The target is a bacterial transporter protein, and the chain shown may be only one domain of it. The binder is a nanobody, a single antibody domain that usually grips its target through three variable loops, CDR1 to CDR3. Numbering in both proteins runs sequentially along the chain, so nanobody positions do not follow an antibody numbering scheme.

Target sequence: MSFPKQIFLLFFFISGSTQVFGASFPVLPEVQVYHTVGSRGSNYSTGALGLSLHLYDEPTGPGRYLHLLALSIPAKTAAWKSRVGDLFLSENGTGFEIGVHDQWVSPSGKGATLSLRKIQWPKVRQGDTDTGEATSDILHMGWSWISGTPIITVWLMGLDIATLNLPHDRKLEMQFALGMRTAF

The site lies mostly on strands and the loops between them. It offers an acidic stretch at target Asp57 and Glu58, followed by Pro59. Elsewhere it presents a polar and aromatic patch including Tyr65, His67, His101, Gln103 and Arg181, a small hydrophobic spot at Val105, and an edge running through Pro150 and Ile152. Structures and effects on binding alike come from a prediction model; none was measured at the bench.

Starting nanobody: QVQLVESGGGLVQPGGSLRLSCAASGSILSLFDVGWYRQAPGKQRELVAHIFVHGRTYYADSVKGRFTISRDNAKNTVYLQMNSLKPEDTAVYYCNEKFNPYARGALRRPDNFESWGQGTQVTVSS

Co-folded model of the target and the binder:
Amino acid sequence: MSFPKQIFLLFFFISGSTQVFGASFPVLPEVQVYHTVGSRGSNYSTGALGLSLHLYDEPTGPGRYLHLLALSIPAKTAAWKSRVGDLFLSENGTGFEIGVHDQWVSPSGKGATLSLRKIQWPKVRQGDTDTGEATSDILHMGWSWISGTPIITVWLMGLDIATLNLPHDRKLEMQFALGMRTAF
Amino acid sequence: QVQLVESGGGLVQPGGSLRLSCAASGSILSLFDVGWYRQAPGKQRELVAHIFVHGRTYYADSVKGRFTISRDNAKNTVYLQMNSLKPEDTAVYYCNEKFNPYARGALRRPDNFESWGQGTQVTVSS
């Protein structure tokens, strides 16, 4: 798990303190975990932590939320070494996401997201050769739905257009992501 | 077993008031958006008032200013206060709940994502 305990504890504290002010705010903490594969070889998992700000509702249509998320991508796990495009990560990636999410509440609990992500890759390498830092800009088109498990699980799926920005090169990659979300 | 039970309907003269209640059992109403619908004989069911988990409300134009929807999560109940009643408000009123996965504390899958009550009759006549 790429989330440190301190971030998890801060998340619970923030959620609790919004209720202590004697009013419910239209702000929900949100956690996501998803895995990304890409047409040029990307293979990495993302942990996301942040807030969903409720903007408005329609009685027969979706509720609309603004997503503000901090992203963390481990350089490796026990099962694999993370790649962005054809480069391996030597250090964890970090980033942020801002987006709009529409959530239909019945009967299927479906949702749709359009968001922008910017990710910093502090150190990437080709083979054993360190190629330095890189960034990615990502346009995320996402879908969600509710699972039938006893614990609520919101599944996330995404089709993404991503750049890999290097000092003297820029590459495009189509990416697919699958994961899950919990909002608190 | 989810049940929504409406109450508070009845016969009232024009200009009168009624307060409808929708009490839920088998579901935690704070996790649901709740709406009041009505259906007059020979007409389609229409949305009258709606309250979202985040506290925002919606009213049909025909009842705005006269009806007020409210929520009491401690009693697991939603209310519809109907003032200045008119003969055209005569209908069977239904309570509806729709699960909102963005509700605070929505950790367990509900048995039903949407449920309806049995209805309560409101009659406005002299």

In the starting model, CDR2 lay over target Asp57 to Pro59, while the long CDR3 covered the rest. Binder Tyr102 had the richest set of contacts. This nanobody was the first parent sequence.

## Positions 100, 105 and 108

The first variant combined three CDR3 substitutions: asparagine 100 to tryptophan, glycine 105 to aspartate and arginine 108 to tryptophan. It was far inferior by the score, so the parent sequence stayed. In the parent, Asn100 sat against target Val105, while Gly105 and Arg108 only grazed the target, near Phe184 and near Pro150 and Ile152. The variant could not be placed reliably, so its contacts offer no explanation. Two large indole rings may have been too bulky for the loop, but the three effects cannot be separated.

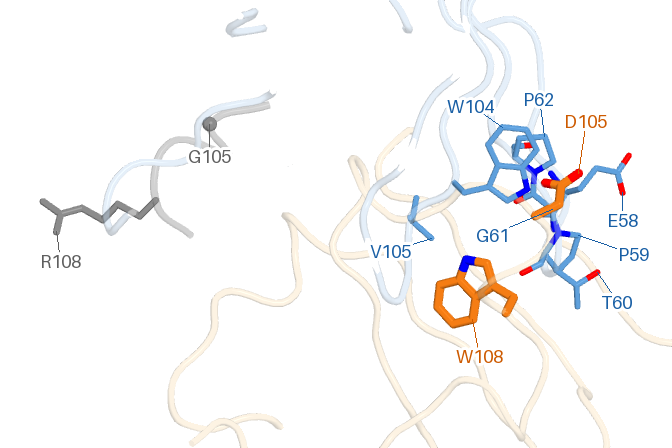
Close-up of glycine 105 to aspartate and arginine 108 to tryptophan, laid onto the earlier design's pose, near target Glu58 to Pro62, Trp104 and Val105; old side chains are gray, new ones orange and target residues blue. The close-ups each come from a single predicted structure, whose polar contacts are dashed; only those that persist from model to model count as bonds in the text.

## Positions 107 and 113

Next came leucine 107 to threonine with phenylalanine 113 to glycine. This variant was expected to be a weaker binder, and the parent sequence was kept. Leu107 had paired backbone to backbone with target Ile152 and rested on Phe184; Phe113 had covered target Pro107, Ser108 and Ile146. No dependable placement was obtained for the replacements. Glycine has no side chain with which to replace the hydrophobic cover of Phe113, which probably contributed, though the pair was never split.

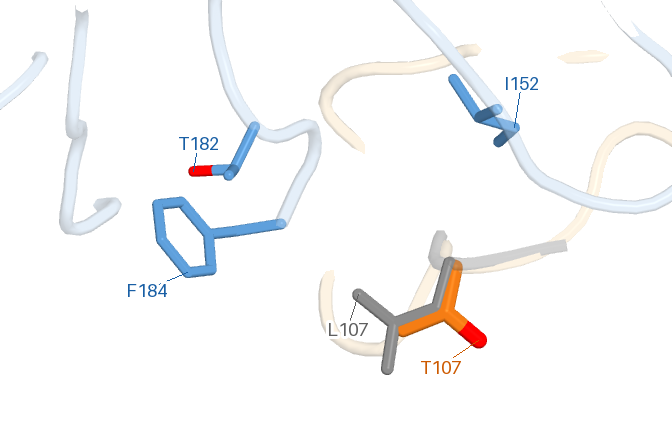
Close-up of leucine 107 to threonine, with target Ile152, Thr182 and Phe184.

## Positions 98 and 107

Lysine 98 to arginine was combined with leucine 107 to phenylalanine. Predicted affinity was essentially unchanged, and the parent sequence was not replaced. Arg98 still touched target Val105 but no longer Ser106, and Asn100 lost its own contact with Val105. Phe107 kept both the backbone pairing with Ile152 and the packing against Phe184. The likely reason for so small an effect is that both exchanges were conservative: one positive charge for another, one hydrophobic side chain for another.

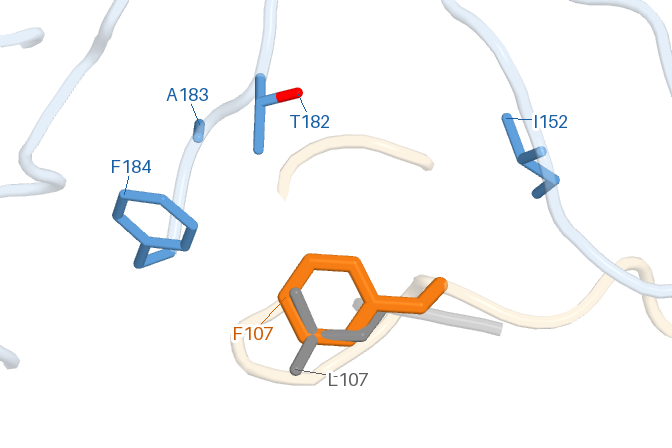
Close-up of leucine 107 to phenylalanine, with target Ile152, Thr182, Ala183 and Phe184.

## Positions 102 and 105

Here tyrosine 102 became leucine and glycine 105 became methionine. The variant was inferior by the score, and the parent sequence remained in place. Tyr102 had lain among target Leu28, Ser52, Tyr65, His101, Gln103 and Arg181, with hydrogen bonds to His67 and His101. Leucine is hydrophobic but has neither an aromatic ring nor a hydroxyl, so it could not have kept those hydrogen bonds. That loss is a plausible cause, although methionine 105 may have contributed and the new pose was unreliable.

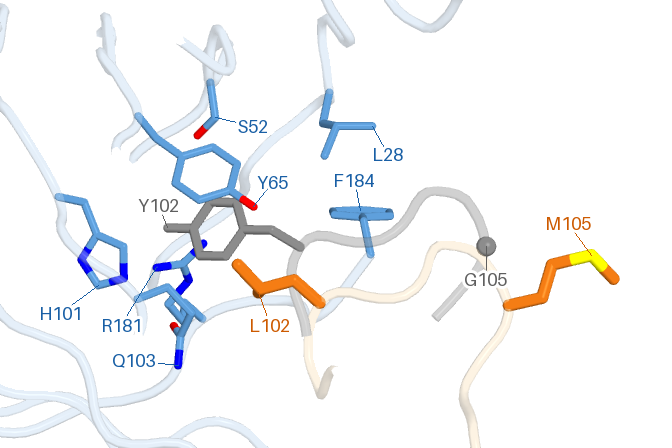
Close-up of tyrosine 102 to leucine and glycine 105 to methionine, with target Leu28, Ser52, Tyr65, His101, Gln103, Arg181 and Phe184.

## Positions 52 and 114

The next variant carried phenylalanine 52 to lysine in CDR2 and glutamate 114 to aspartate in CDR3. It was expected to enhance affinity, and both substitutions passed into the new parent sequence. Phe52 had packed on target Asp57, Glu58 and Pro59; Lys52 stayed against Asp57 and hydrogen-bonded to the backbone of Glu58. A positive charge probably suits this acidic stretch better than a phenyl ring. Asp114 exchanged a hydrogen bond to Ser106 for contact with Pro107. Nearby, His50 gained a hydrogen bond to the backbone of Pro59, while Leu47 and Arg56 each lost a packing contact.

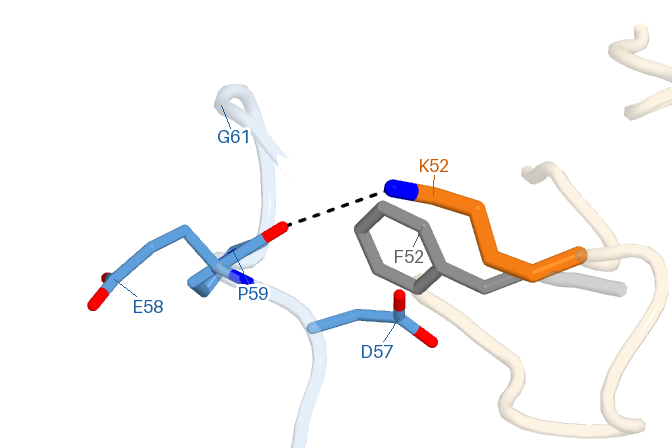
Close-up of phenylalanine 52 to lysine, with target Asp57, Glu58, Pro59 and Gly61.

## Positions 107 and 110

Leucine 107 to glycine was tried together with proline 110 to valine. The variant was superior by the score and became the parent sequence. Gly107 gave up the backbone pairing with target Ile152 and the packing on Thr182 and Phe184, leaving only a light touch on Ala183. Val110, however, paired backbone to backbone with target Pro150 and packed on Ile152, where Pro110 had made only slight contact. New backbone hydrogen bonds also linked binder Pro101 to Arg181 and binder Gly105 to Phe184. These gains may have outweighed the losses, but the pair cannot be credited singly.

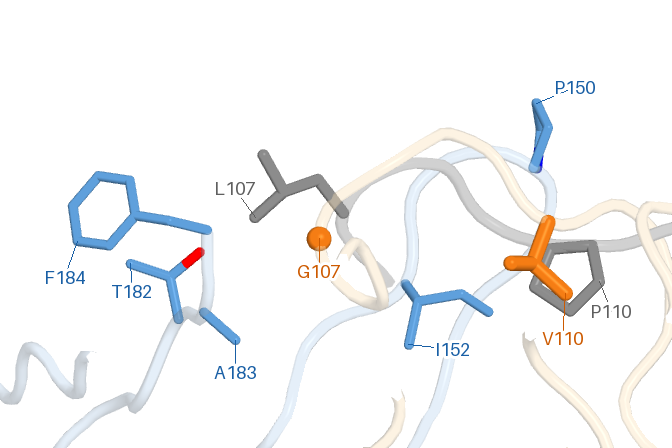
Close-up of leucine 107 to glycine and proline 110 to valine, with target Pro150, Ile152, Thr182, Ala183 and Phe184.

## Positions 58 and 102

This variant joined tyrosine 58 to leucine and tyrosine 102 to asparagine. It was expected to be a much weaker binder, and the parent sequence was unchanged. Tyr58 had rested on target Pro59 and Thr60, and Tyr102 still held its broad patch, including the hydrogen bonds to His67 and His101. Asparagine is polar but small and not aromatic, so it probably could not fill the space of the tyrosine. How much Leu58 added is unknown, as the model settled on no trustworthy pose.

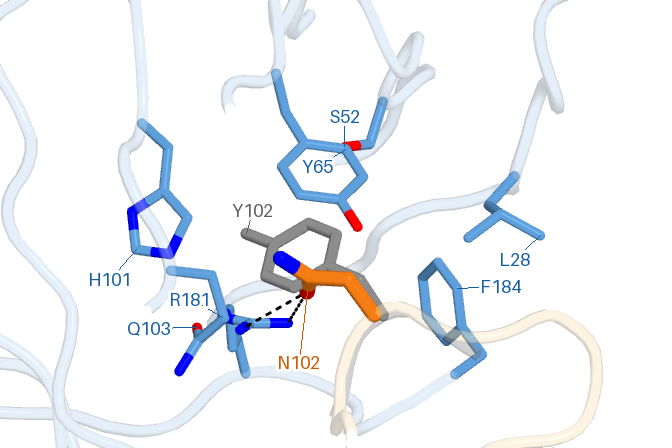
Close-up of tyrosine 102 to asparagine, with target Leu28, Ser52, Tyr65, His101, Gln103, Arg181 and Phe184.

## Positions 98 and 114

Lysine 98 to glycine and aspartate 114 to asparagine were introduced together. Affinity was expected to be greatly reduced, and neither substitution was kept. Lys98 had packed on target Val105 and Ser106, whereas Asp114 made only faint contact with Ser106 and Pro107. Glycine removes the whole lysine side chain, a likely part of the cost. Asparagine removes a negative charge at 114, and the two effects were not isolated.

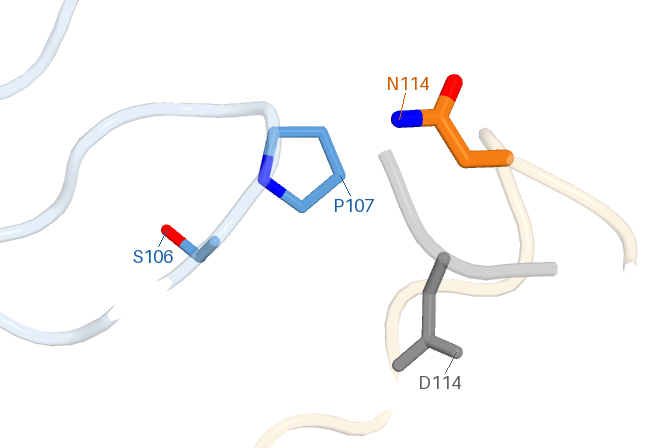
Close-up of aspartate 114 to asparagine, with target Ser106 and Pro107.

## Positions 52 and 107

Lysine 52 was changed to leucine and glycine 107 to asparagine. The result was far inferior by the score, and the parent sequence carried on. Lys52 had packed on target Asp57 and hydrogen-bonded to the backbones of Glu58 and Gly61. Leucine can neither form such side-chain hydrogen bonds nor offer a charge to the acidic residues, which probably mattered. Gly107 had barely met Ala183, so its contacts say little about the asparagine.

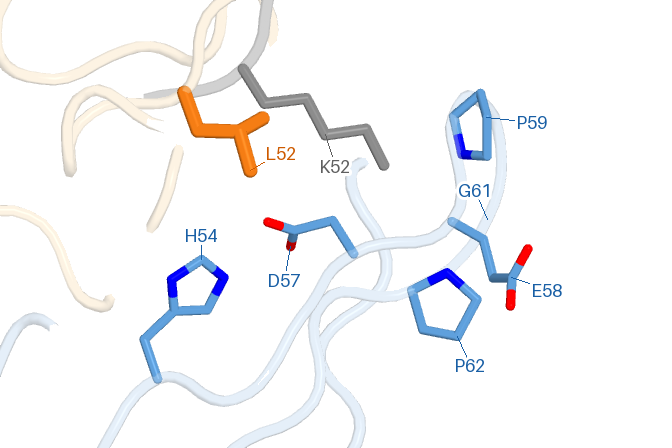
Close-up of lysine 52 to leucine, with target His54, Asp57, Glu58, Pro59, Gly61 and Pro62.

## Positions 101, 113 and 114

Three substitutions came next: proline 101 to leucine, phenylalanine 113 to leucine and aspartate 114 to glutamate. The variant was expected to be a stronger binder, and all three entered the parent sequence. Pro101 had packed on target Gln103 and Ile146; Leu101 reached these plus Val154, Arg181 and Ala183. Its larger hydrophobic side chain is a reasonable source of the gain. Leu113 kept only Thr149 from the wider contacts of Phe113, and Glu114 had no steady target contact, so neither shows an obvious contribution.

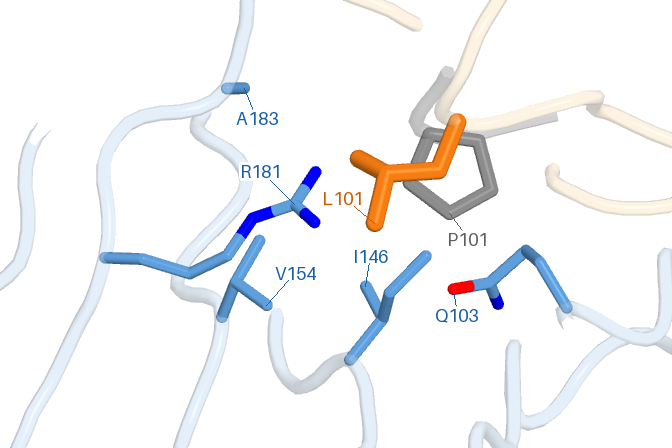
Close-up of proline 101 to leucine, with target Gln103, Ile146, Val154, Arg181 and Ala183.

## Positions 104 and 109

Arginine 104 to asparagine was paired with arginine 109 to methionine. The variant was expected to bind far more weakly, and the parent sequence held. Arg104 had only light contact with target Ser15, Gly16, Val27 and Leu28, while Arg109 packed on Pro150. Two positive charges were lost, yet no acidic target residue was among these contacts. The contacts alone do not explain so large a drop.

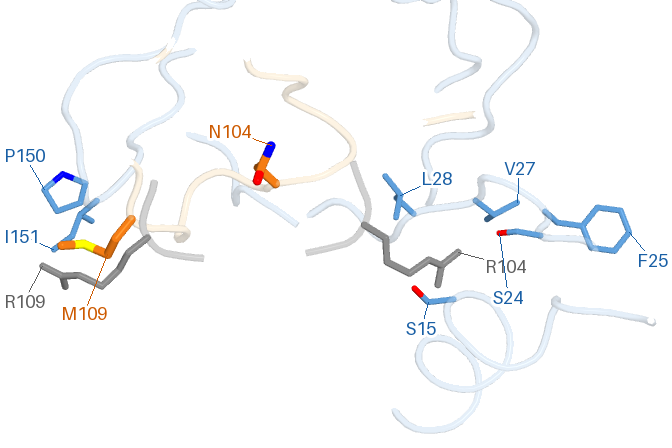
Close-up of arginine 104 to asparagine and arginine 109 to methionine, laid onto the earlier design's pose, with target Ser15, Ser24, Phe25, Val27, Leu28, Pro150 and Ile151.

## Positions 33, 98 and 107

This variant combined aspartate 33 to leucine in CDR1 with lysine 98 to leucine and glycine 107 to proline in CDR3. It was far inferior by the score, leaving the parent sequence as it was. Asp33 had brushed target Val105, Lys98 had packed on the same residue, and Gly107 had lightly touched Ala183 and Phe184. Leucine 98 kept hydrophobic bulk but not the charge, which may have counted against it. With three changes and no reliable pose, the main cause stays open.

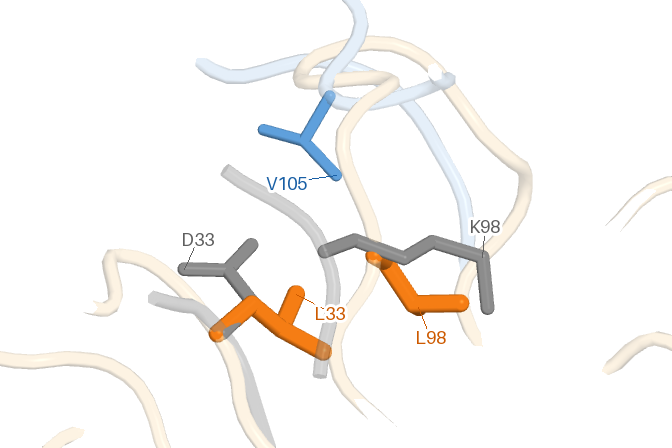
Close-up of aspartate 33 to leucine and lysine 98 to leucine, laid onto the earlier design's pose, with target Val105.

## Positions 100, 102 and 107

Asparagine 100 to tyrosine, tyrosine 102 to valine and glycine 107 to asparagine were made together. A much weaker binder was expected, and the parent sequence was retained. By now Tyr102 also hydrogen-bonded to target Arg181, besides His67 and His101. Valine can make no side-chain hydrogen bond and lacks the ring, so its loss probably weighed heavily. Asn100's packing on Val105 and Gly107's faint contacts were also disturbed, and no confident split among the three is possible.

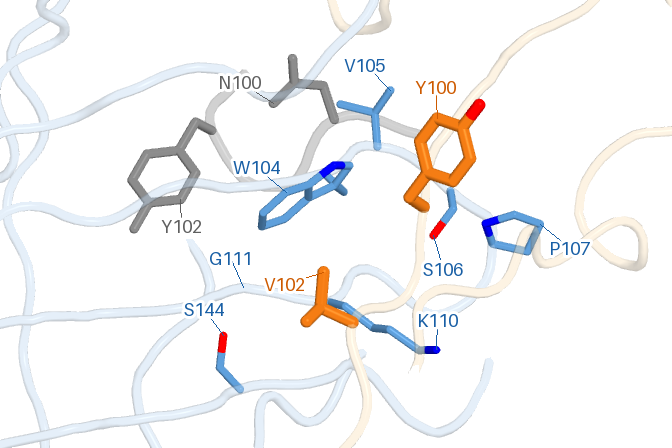
Close-up of asparagine 100 to tyrosine and tyrosine 102 to valine, laid onto the earlier design's pose, with target Trp104 to Pro107, Lys110, Gly111 and Ser144.

## Positions 101 and 110

Leucine 101 to phenylalanine accompanied valine 110 to alanine. The variant was expected to reduce affinity greatly, and the parent sequence was not updated. Leu101 had contacted target Gln103, Ile146, Val154, Arg181 and Ala183; Val110 had paired with the backbone of Pro150. Phenylalanine is also hydrophobic but larger, and may not fit where leucine did. Alanine keeps a backbone able to pair, so the contacts do not settle its share.

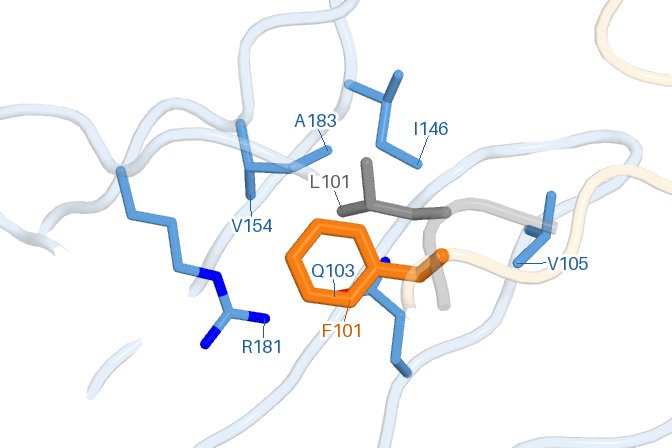
Close-up of leucine 101 to phenylalanine, with target Gln103, Val105, Ile146, Val154, Arg181 and Ala183.

## Positions 52 and 109

Lysine 52 to phenylalanine was tested with arginine 109 to asparagine. It proved far inferior by the score, and the parent sequence stood. Phe52 packed on target Asp57, Glu58 and Pro59 but lost the lysine's hydrogen bonds to the backbones of Glu58 and Gly61. Arg56 also lost its hold on Asp57, and His50 exchanged a hydrogen bond for packing on Pro59. Losing a positive charge beside acidic residues is a likely factor. Asn109 still packed on Pro150, so its effect is not visible in the contacts.

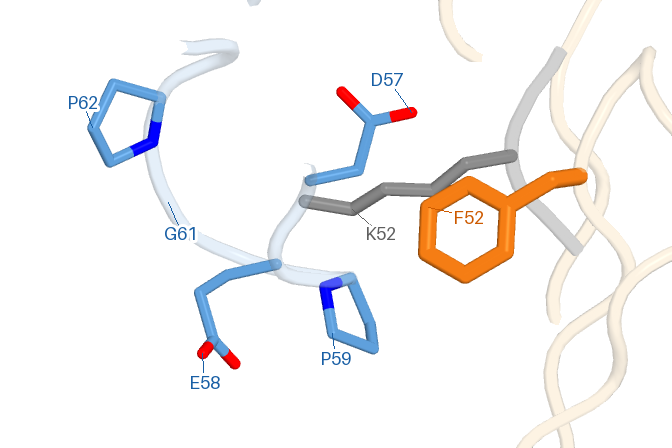
Close-up of lysine 52 to phenylalanine, with target Asp57, Glu58, Pro59, Gly61 and Pro62.

## Positions 100, 101 and 106

The last variant held asparagine 100 to methionine, leucine 101 to proline and alanine 106 to serine. It was expected to be a far weaker binder, and the parent sequence was left intact. Asn100 had packed on target Val105, Leu101 had its five target contacts, and Ala106 had just touched Ala183 and Phe184. Proline's smaller side chain probably could not cover what leucine had covered. The other two changes may have added to the loss.

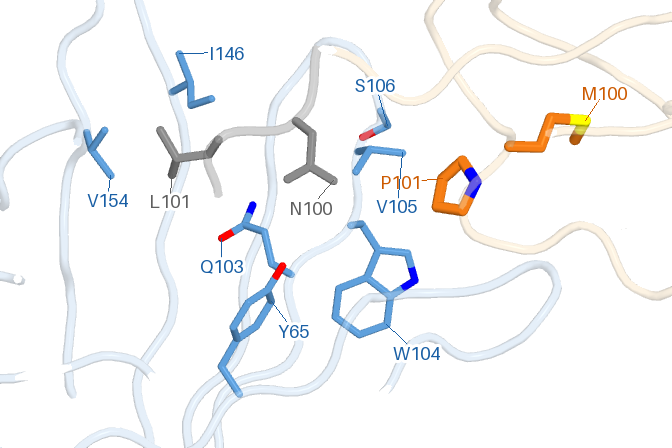
Close-up of asparagine 100 to methionine and leucine 101 to proline, laid onto the earlier design's pose, with target Tyr65, Gln103 to Ser106, Ile146 and Val154.

## The final design and what the target wants

The best design overall was the variant with leucine 101, leucine 113 and glutamate 114, built on the earlier lysine 52, glycine 107 and valine 110. Glutamate 114 restored the starting residue, so five positions differ from the start. It was far superior to the start by the score, though its modelled interface is only moderately confident.

Final nanobody: QVQLVESGGGLVQPGGSLRLSCAASGSILSLFDVGWYRQAPGKQRELVAHIKVHGRTYYADSVKGRFTISRDNAKNTVYLQMNSLKPEDTAVYYCNEKFNLYARGAGRRVDNLESWGQGTQVTVSS

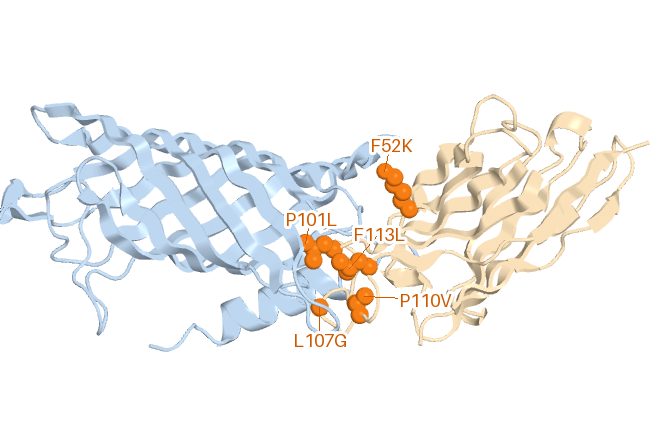
The whole final complex, with the target in pale blue, the binder in pale orange and the side chains that differ from the start as orange spheres.

The predictions favor a tyrosine at binder position 102, where a ring and a hydroxyl meet target His67, His101 and Arg181. Leucine, asparagine and valine there all went with weaker predicted binding, though always beside another change. At position 52 they favor lysine, facing Asp57 and Glu58; phenylalanine and leucine both fared worse in its place, again in combinations.

Position 101 seems to want a medium-sized hydrophobic side chain, with leucine favored over proline and phenylalanine. Near target Val105, lysine 98 appears best kept or exchanged only for arginine, and asparagine 100 best left alone, since tryptophan, tyrosine and methionine all accompanied large predicted losses. At the Pro150 edge, valine 110 offers backbone pairing, and arginine 109 is worth keeping even though its contacts do not show why.

Glycine 107 worked alongside valine 110, while asparagine and proline there appeared only in much weaker variants. Position 113 accepted leucine in a favorable combination, but glycine appeared in a poorer one. The predictions therefore advise against stripping hydrophobic cover from CDR3, crowding it with large rings, or removing positive charge from positions 52 and 98. Because most substitutions were tested in groups, these remain leads to test one at a time.